# Fitting an antibody Fv to a Streptomyces helix-turn-helix regulator

A phenylalanine on the face of a helix marks this site on the target, a helix-turn-helix transcriptional regulator from Streptomyces. Leucine and proline extend it into a hydrophobic patch, and the site also takes in charged residues and loops near both ends of the chain.

Target sequence: MRPSASPYCPYCKLGEPERWDNETEWIRQGFLRIPDLTDRELEMFKEMTCGPSNEELGKRLGMTVRTVKFHLENMRGKLGGLSRVQTCLLAVHHRIATCPAGHV

Starting Fv: VH: QVQLVQSGAEVKKPGASVKVSCKASGYTFTSYYIHWVRQAPGQGLEWMGYINPSSGTTSYHQNFKDRVTMTRDTSISTAYMELSRLRSDDTAVYYCARALSDYAPGSLFPIWGQGTTVTVSS VL: DIVMSQSPSSLSASVGDRVTITCKSSQSVLLSYLDIDFLAWYQQKPGKSPKLLIYWGLMLKSGVPDRFSGSGSGTDFTLTISSLQPEDFATYYCQQSYSGYTFGQGTKLEIK

Predicted starting complex, target first:
């Protein structure tokens, strides 16, 4: 059993034991599944940090809106059935946690 | 089919340099870091460094940073590792490995090249 | 560097045995706010490149048989093979990616 060890922050309430379980568990579960994404799903996932539309994703990735919807649905299912907004938030957490410059 | 294909075996004398190539296929070359890992005979794996193929930015392990240069040519989807001032204890199999993405903490190596044997002997 | 120490250095076991291999890091490899350990396990057969088995301490890479499992947290980790098969003869490495990239020295598994 892992200790609930995150440092408590009084402003954002991260690290508070009961709040931690409720507010971060979907992030943790989604994060653990990111390596299961296909290369195309991962490329799309990384572009979601700014909350783009399907049309914007299609232009950035060189794919049709229909193809964007297909990959997004598959991606969200793999990540634990996340909403679009949760998927965008997970992408931000992933970028921050894995950035070579160590921002967090 | 994602694949990393490395150049062939090399035999070198002490003091020389070796440049190993790693040609990528089946994916967008610039979207994924390439790491270099070596393995001396009968020994474990030793991480040497990585290159971000998009920017050319590198990070080297302290043990190699004075002697290693990692580069890439995006037009042919190929990464290179050059090790200079070779010593007999540089005899090893040199691997390139593709990271899961362009991130550093938490990085995983799901895809490896076949390895390049470099032998350094008098 | 975070030093990764594996135990045992080698072992022999029979087909069908349960095998455990341990890995200890000199520092925590835990991303604490998400409770995720940046630790992976690789299998390497003679003359072949390493193959990723387990990532982030406990997650089974797709296509890897479910007789492999990972457990542990922080500094202490275990790879378990629940029922050893002939194709599992290999050397196993743990690897941290929390700070830099360091491999354990390896555990050679020989089948009796």
């Amino acid at each position: 059993m892992r200790p609930s060890a995150s440092p408590y922050c009084p402003y954002c309430k991260l690290g508070e034991p009961e709040r931690w379980d409720n507010e971060t568990e979907w992030i943790r579960q989604g994060f653990l599944r990111i390596p299961d994404l296909t290369d195309r799903e991962l490329e799309m996932f990384k572009e979601m940090t700014c909350g783009p539309s399907n049309e914007e994703l299609g232009k950035r990735l060189g794919m049709t809106v229909r193809t964007v919807k297909f990959h997004l649905e598959n991606m969200r299912g793999k990540l634990g059935g996340l909403s679009r907004v949760q998927t965008c938030l997970l992408a931000v957490h992933h970028r921050i946690a894995t950035c070579p410059a160590g921002h967090v | 089919q994602v694949q990393l294909v490395q150049s062939g075996a090399e035999v070198k004398k002490p003091g020389a340099s070796v440049k190993v190539s790693c040609k990528a296929s089946g994916y967008t070359f610039t979207s994924y870091y390439i790491h270099w890992v070596r393995q001396a005979p009968g020994q474990g794996l030793e991480w040497m460094g990585y290159i971000n193929p998009s920017s050319g930015t590198t990070s080297y392990h302290q043990n190699f940073k004075d002697r290693v240069t990692m580069t890439r040519d995006t037009s042919i989807s190929t990464a290179y590792m050059e090790l200079s001032r070779l010593r007999s204890d540089d005899t090893a199999v040199y691997y390139c490995a593709r990271a899961l993405s362009d991130y550093a903490p938490g990085s995983l190596f799901p895809i490896w090249g076949q390895g390049t044997t470099v032998t350094v002997s008098s | 560097d975070i030093v990764m120490s594996q135990s045992p250095s080698s072992l022999s076991a029979s087909v069908g045995d349960r095998v455990t291999i341990t890995c200890k890091s000199s520092q925590s490899v835990l991303l604490s706010y998400l409770d995720i350990d940046f630790l992976a396990w690789y299998q390497q057969k003679p003359g072949k490149s390493p193959k990723l088995l387990i990532y982030w301490g406990l997650m089974l890479k797709s296509g890897v048989p479910d007789r492999f499992s990972g457990s542990g947290s922080g500094t202490d980790f275990t790879l378990t093979i629940s029922s050893l098969q002939p194709e599992d003869f290999a050397t196993y490495y743990c690897q941290q990616s929390y700070s830099g990239y360091t491999f354990g020295q390896g555990t050679k598994l020989e089948i009796k």

Numbering is sequential along each chain and follows no antibody scheme. Binder residues are called heavy or light, and each step changes the baseline, the best design up to that point. All structures and binding outcomes here are computed predictions, not measurements.

## Heavy CDR-H3 and the loops around it

Problem: What does heavy Y32K + heavy P105N + light D35Y + light Y55M do to the starting design?

Solution: It is predicted to diminish binding greatly, and the start remains the baseline. Originally, heavy Y32 hydrogen-bonds to target D39, heavy P105 rests on target T98 and C99, light D35 forms a salt bridge with target R2, and light Y55 meets target L32 and P35. The changed Fv cannot be placed reliably on the target, so its contacts are unknown and no single change can be blamed.

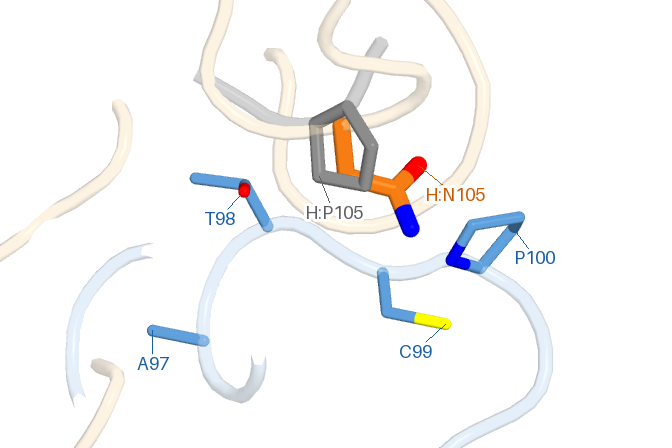
Heavy P105N beside target T98 and C99, with the old side chain gray, the new one orange and target residues blue. Throughout, dashed lines are the polar contacts of just the one model drawn; the text follows the consensus of the predictions, so the two can differ.

Problem: How does heavy T28Y + light F38Y fare?

Solution: Predicted binding is about the same, so neither change is kept. Heavy Y28 lies against target E43, which the threonine only grazes. Light Y38 gains a hydrogen bond to the backbone of target A97 but gives up the phenylalanine's contact with target F31. The gains and the loss may cancel.

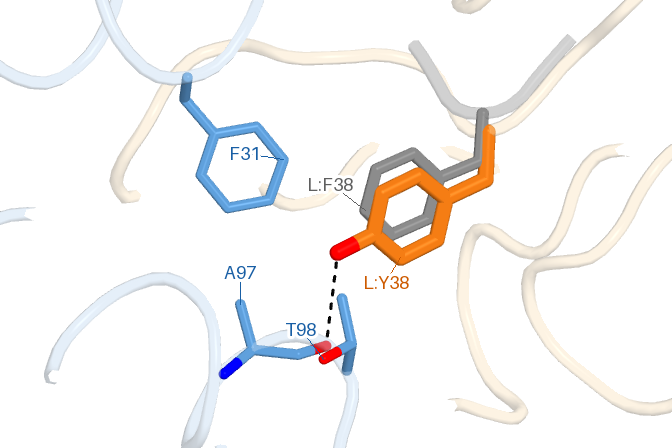
Light F38Y with target F31, A97 and T98.

Problem: What follows from heavy P105H + light Y33S?

Solution: By the model, this design is about as likely to bind, and the baseline stands. Heavy H105 replaces proline's packing with a backbone-to-backbone hydrogen bond to target T98. Light S33 loses the tyrosine's hold on target H93 and only brushes target W20, while heavy Y103 gains a hydrogen bond to target H94.

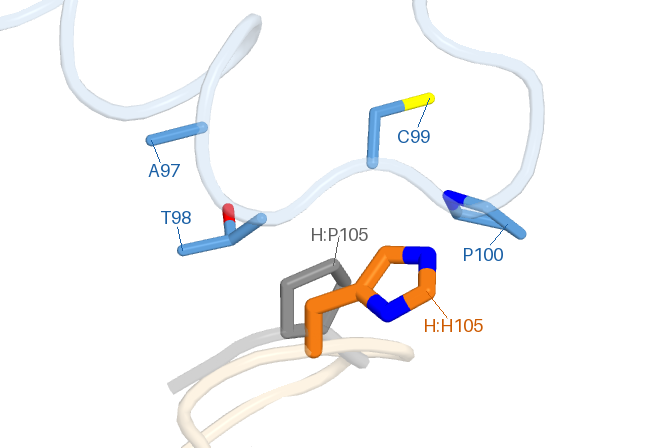
Heavy P105H beside target A97 through P100.

Problem: What is the effect of a larger ring, heavy Y103W?

Solution: It leaves predicted binding essentially unchanged and is not adopted. Tryptophan keeps the tyrosine's contacts with target H94 and T98 and also reaches target I34 and L42. Meanwhile heavy Y32 loses its hydrogen bond to target D39, which may offset the wider hydrophobic contact.

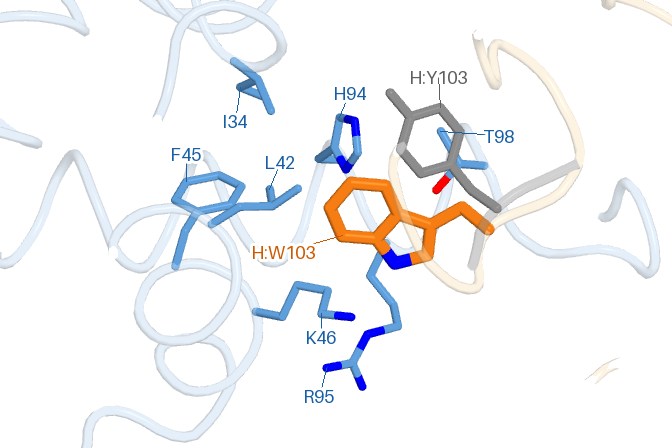
Heavy Y103W among target I34, L42, H94 and T98.

Problem: What happens with two arginines, heavy Y27R + heavy P105R?

Solution: The pair is predicted to boost binding and becomes the baseline. Heavy R105 still lies against target T98 and now hydrogen-bonds to the backbones of target T98 and V104. Unlike proline, arginine has a backbone NH to donate, as well as a long polar side chain. Heavy R27 trades a faint touch on target D39 for a place near the like-charged target R40, so heavy R105 seems the likelier contributor, though the step does not isolate it.

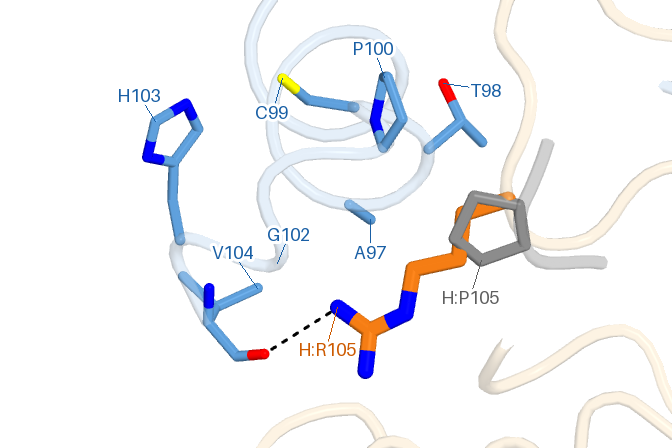
Heavy P105R with target T98, C99 and V104.

## The light chain and the helical face

Problem: Where does heavy S31D + light L31E + light L34W + light L58F lead?

Solution: To much the same predicted binding, so the changes are dropped. Light W34 extends beyond leucine's contacts to target W20, H93 and A97, and light F58 reaches target L32. However, heavy D31 loses serine's hydrogen bonds to target E43 and K46, and light E31 leaves target V104. The Fv also shifts, and heavy R105 releases target T98, so new contacts come at the expense of old ones.

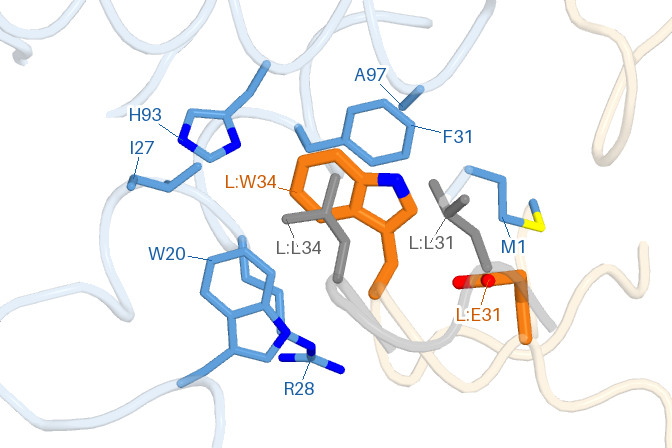
Light L34W + light L31E with target W20, I27, R28, F31 and H93.

Problem: How does heavy Y32N + heavy D102P + light W56F + light M59D compare?

Solution: It is neither more nor less likely to bind, by the model, and the baseline holds. Light F56 covers target F31, L32 and P35 just as tryptophan does. Heavy N32 loses target D39, and heavy P102 sits against target L42 and K46 without the former salt bridge to the lysine. A new salt bridge from light D59 to target R33 may help compensate.

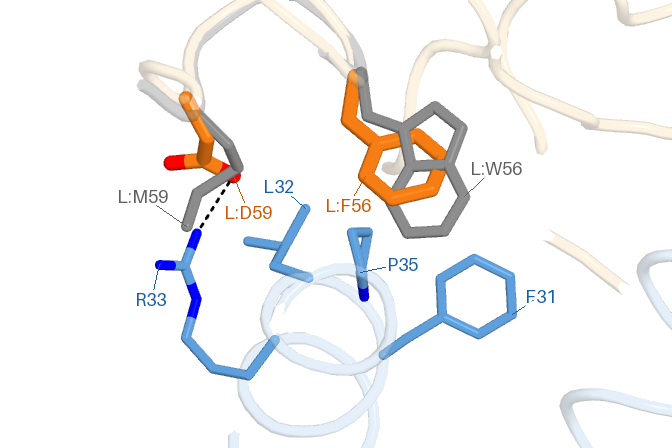
Light W56F + light M59D beside target F31, L32, R33 and P35.

Problem: What comes of heavy R27Y + light Y33S + light D35N + light L58P?

Solution: Predicted binding hardly moves, and nothing carries forward. Restoring heavy Y27 removes the like-charge pairing with target R40. Light S33 gives up target W20, H93 and V104, and light P58 makes no lasting contact. Light N35 loses the salt bridge to target R2 but keeps its backbone hydrogen bond to target R28. In this combination, the replaced side chains appear dispensable.

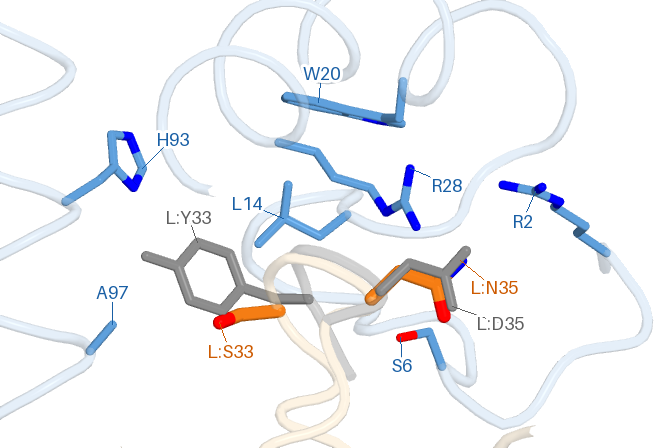
Light Y33S + light D35N with target R2, W20, R28 and H93.

Problem: What does light W56I do on its own?

Solution: The model finds this design less likely to bind, so tryptophan stays. Its ring in CDR-L2 spans target F31, L32 and P35, whereas isoleucine only skims the first two. Since phenylalanine preserves those contacts, the patch seems to need a broad aromatic face and not merely a hydrophobic group.

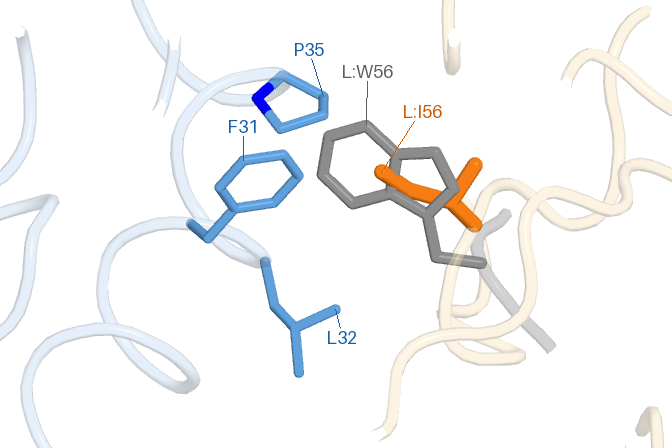
Light W56I against target F31, L32 and P35.

## Heavy CDR-H3 and the target's C-terminal stretch

Problem: What results from heavy Y33L + heavy N52S + heavy Y103R + heavy A104P?

Solution: Together they are predicted to boost binding, and all four enter the baseline. Where tyrosine only leans on target R95 and T98, heavy R103 hydrogen-bonds to the former's backbone and to the latter. Heavy P104 meets target P100 as alanine does and may stiffen the loop. Heavy positions 33 and 52 have no stable target contact on either side of this step. Elsewhere, light D37 gains a salt bridge to target R2. No one change can claim the credit.

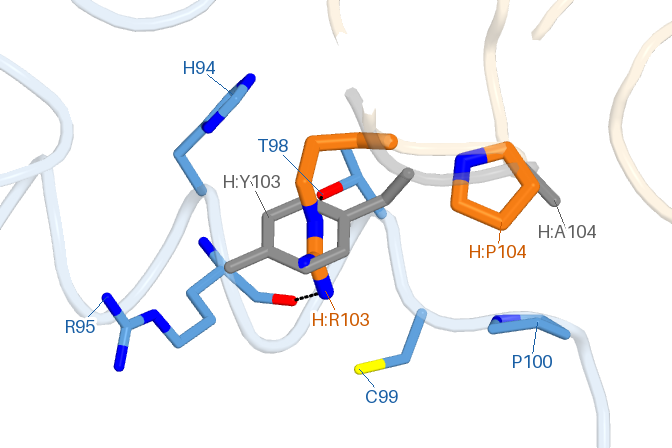
Heavy Y103R + heavy A104P with target R95, T98 and P100.

Problem: What about two asparagines, heavy R103N + light D35N?

Solution: Modelled binding stays level, and the baseline is retained. Heavy N103 loses the bond to the backbone of target R95 but hydrogen-bonds to target K46 and T98. Light N35 exchanges the salt bridge with target R2 for a hydrogen bond. At both positions, one polar contact plausibly stands in for another.

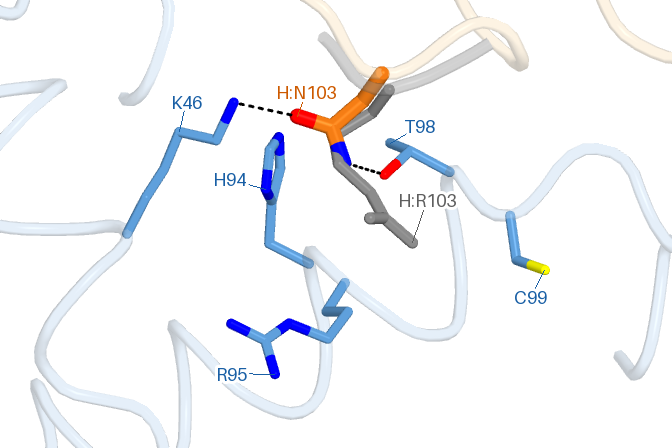
Heavy R103N with target K46, H94, R95 and T98.

Problem: How does the design respond to heavy R105N + light Y33Q?

Solution: It becomes less likely to bind, by the model, and the pair is discarded. Heavy N105 holds target T98 but loses target C99. Light Q33 loses hydrogen bonds to target S6 and H93, and the salt bridge from light D35 to target R2 also goes. Earlier tolerance of light Y33S points toward the lost arginine, but either change could be responsible.

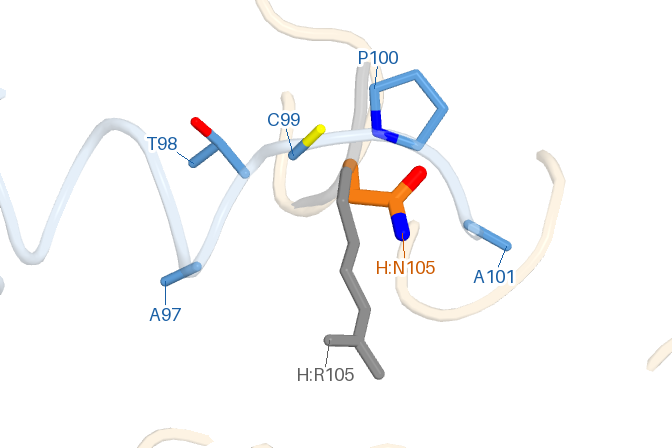
Heavy R105N beside target T98, C99 and P100.

Problem: What difference does heavy S107D make?

Solution: This single change is predicted to boost binding and joins the baseline. Neither serine nor aspartate holds a contact with the target, so direct contacts do not explain the result. Heavy R105 gains a hydrogen bond to the backbone of target A97, and light S73 gains one to target R2. The aspartate may help organize the arginine-rich CDR-H3.

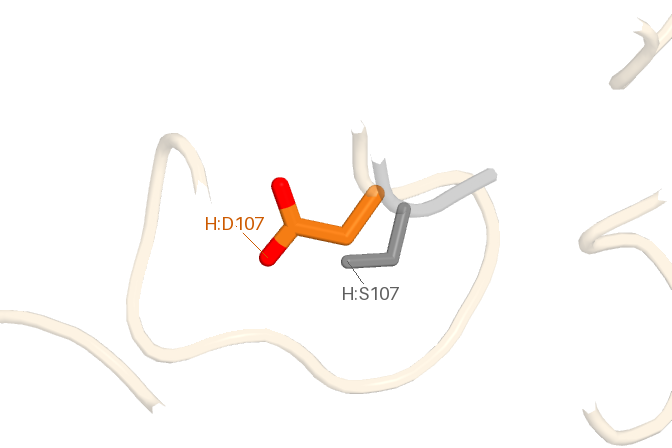
Heavy S107D, with no target residue near enough to be drawn.

Problem: What is the outcome of heavy R103N + heavy P104T?

Solution: The step is predicted to diminish binding and is not kept. Heavy N103 retains target T98 but loses target R95, and heavy T104 scarcely reaches target P100. Neighboring heavy R105 also lets go of target A97 and C99. Because heavy R103N is tolerated in another pairing, losing the proline may be what unsettles the loop, although the baselines differ.

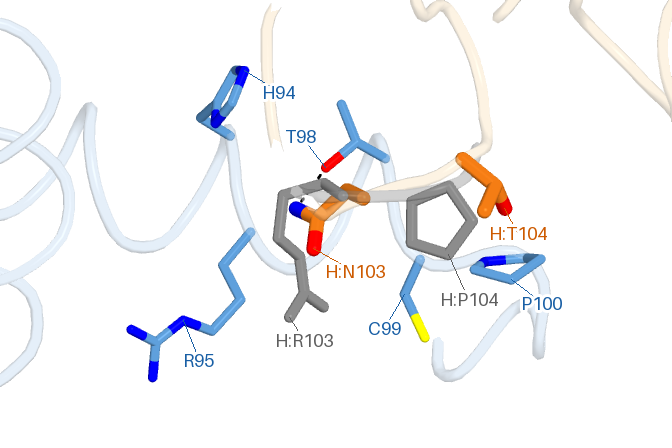
Heavy R103N + heavy P104T with target R95, T98 and P100.

## CDR-L1 and CDR-H1 at the charged edges

Problem: How does light D35Y behave alone?

Solution: Binding is about equally likely, by the model, and aspartate stays. Tyrosine gives up target R2, keeps the backbone hydrogen bond to target R28, and spreads over target G15, E16 and P17. Light D37 also loses its salt bridge to target R2. The new packing appears to make up for the lost charge pairs.

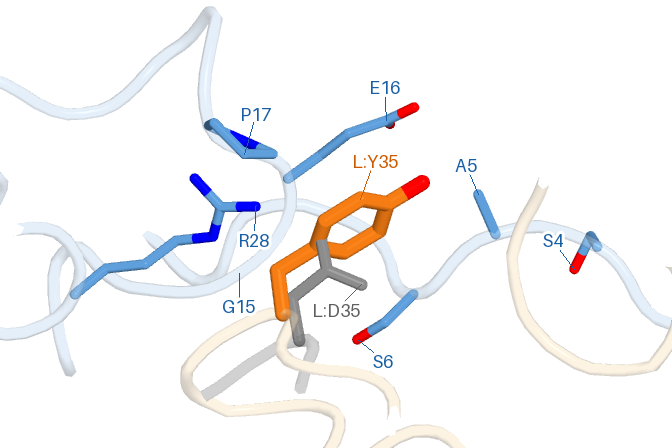
Light D35Y with target A5, G15, E16, P17 and R28.

Problem: What does heavy Y32L bring?

Solution: It is predicted to diminish binding, so the baseline keeps tyrosine. That residue both rests against target D39 and hydrogen-bonds to it, while leucine has no polar group and makes only glancing contact. Losing this interaction probably matters. Heavy Y32N loses it too without a net cost, but comes with other changes that may compensate.

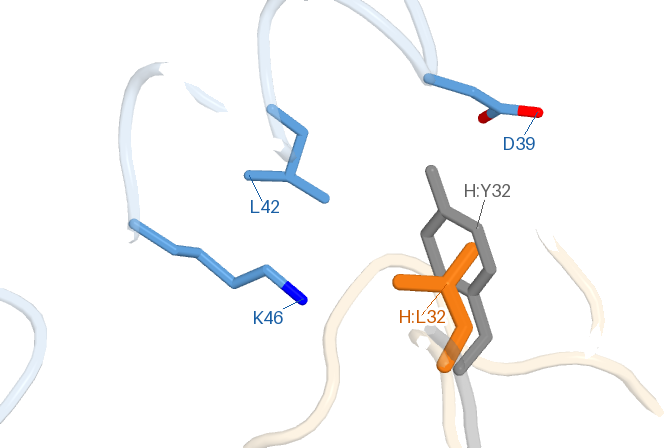
Heavy Y32L near target D39, L42 and K46.

## The whole interface

The best design carries heavy Y27R + Y33L + N52S + Y103R + A104P + P105R + S107D, with the light chain unchanged. By the model, it is far more likely to bind than the start, and its interface is predicted with confidence.

Final Fv: VH: QVQLVQSGAEVKKPGASVKVSCKASGRTFTSYLIHWVRQAPGQGLEWMGYISPSSGTTSYHQNFKDRVTMTRDTSISTAYMELSRLRSDDTAVYYCARALSDRPRGDLFPIWGQGTTVTVSS VL: DIVMSQSPSSLSASVGDRVTITCKSSQSVLLSYLDIDFLAWYQQKPGKSPKLLIYWGLMLKSGVPDRFSGSGSGTDFTLTISSLQPEDFATYYCQQSYSGYTFGQGTKLEIK

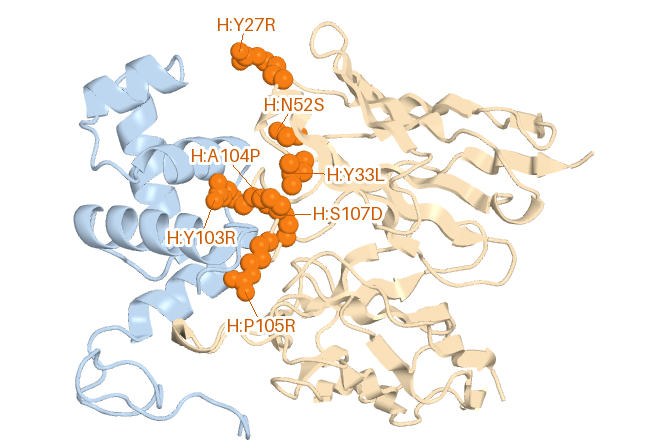
The final complex, with the target pale blue, the binder pale orange and side chains that differ from the start as orange spheres.

On the patch formed by target F31, L32 and P35, the predictions favor an aromatic ring at light 56, accompanied by hydrophobic light L34, light I36, heavy L100 and heavy L108. Along target R95 through V104, they favor a CDR-H3 that hydrogen-bonds to the target's backbone, with arginine, proline and arginine at heavy 103 to 105, although each arrives alongside other changes. Aspartate at heavy 107 helps, apparently indirectly.

At the charged edges, the favored design meets target D39 with heavy Y32 and R98, and target K46 with heavy D102. Light 35, near target R2, is more permissive and accepts asparagine or tyrosine. The predictions argue against isoleucine at light 56 and leucine at heavy 32, and less certainly against threonine at heavy 104 and asparagine at heavy 105. Larger rings that add packing while other contacts slip away bring no predicted gain.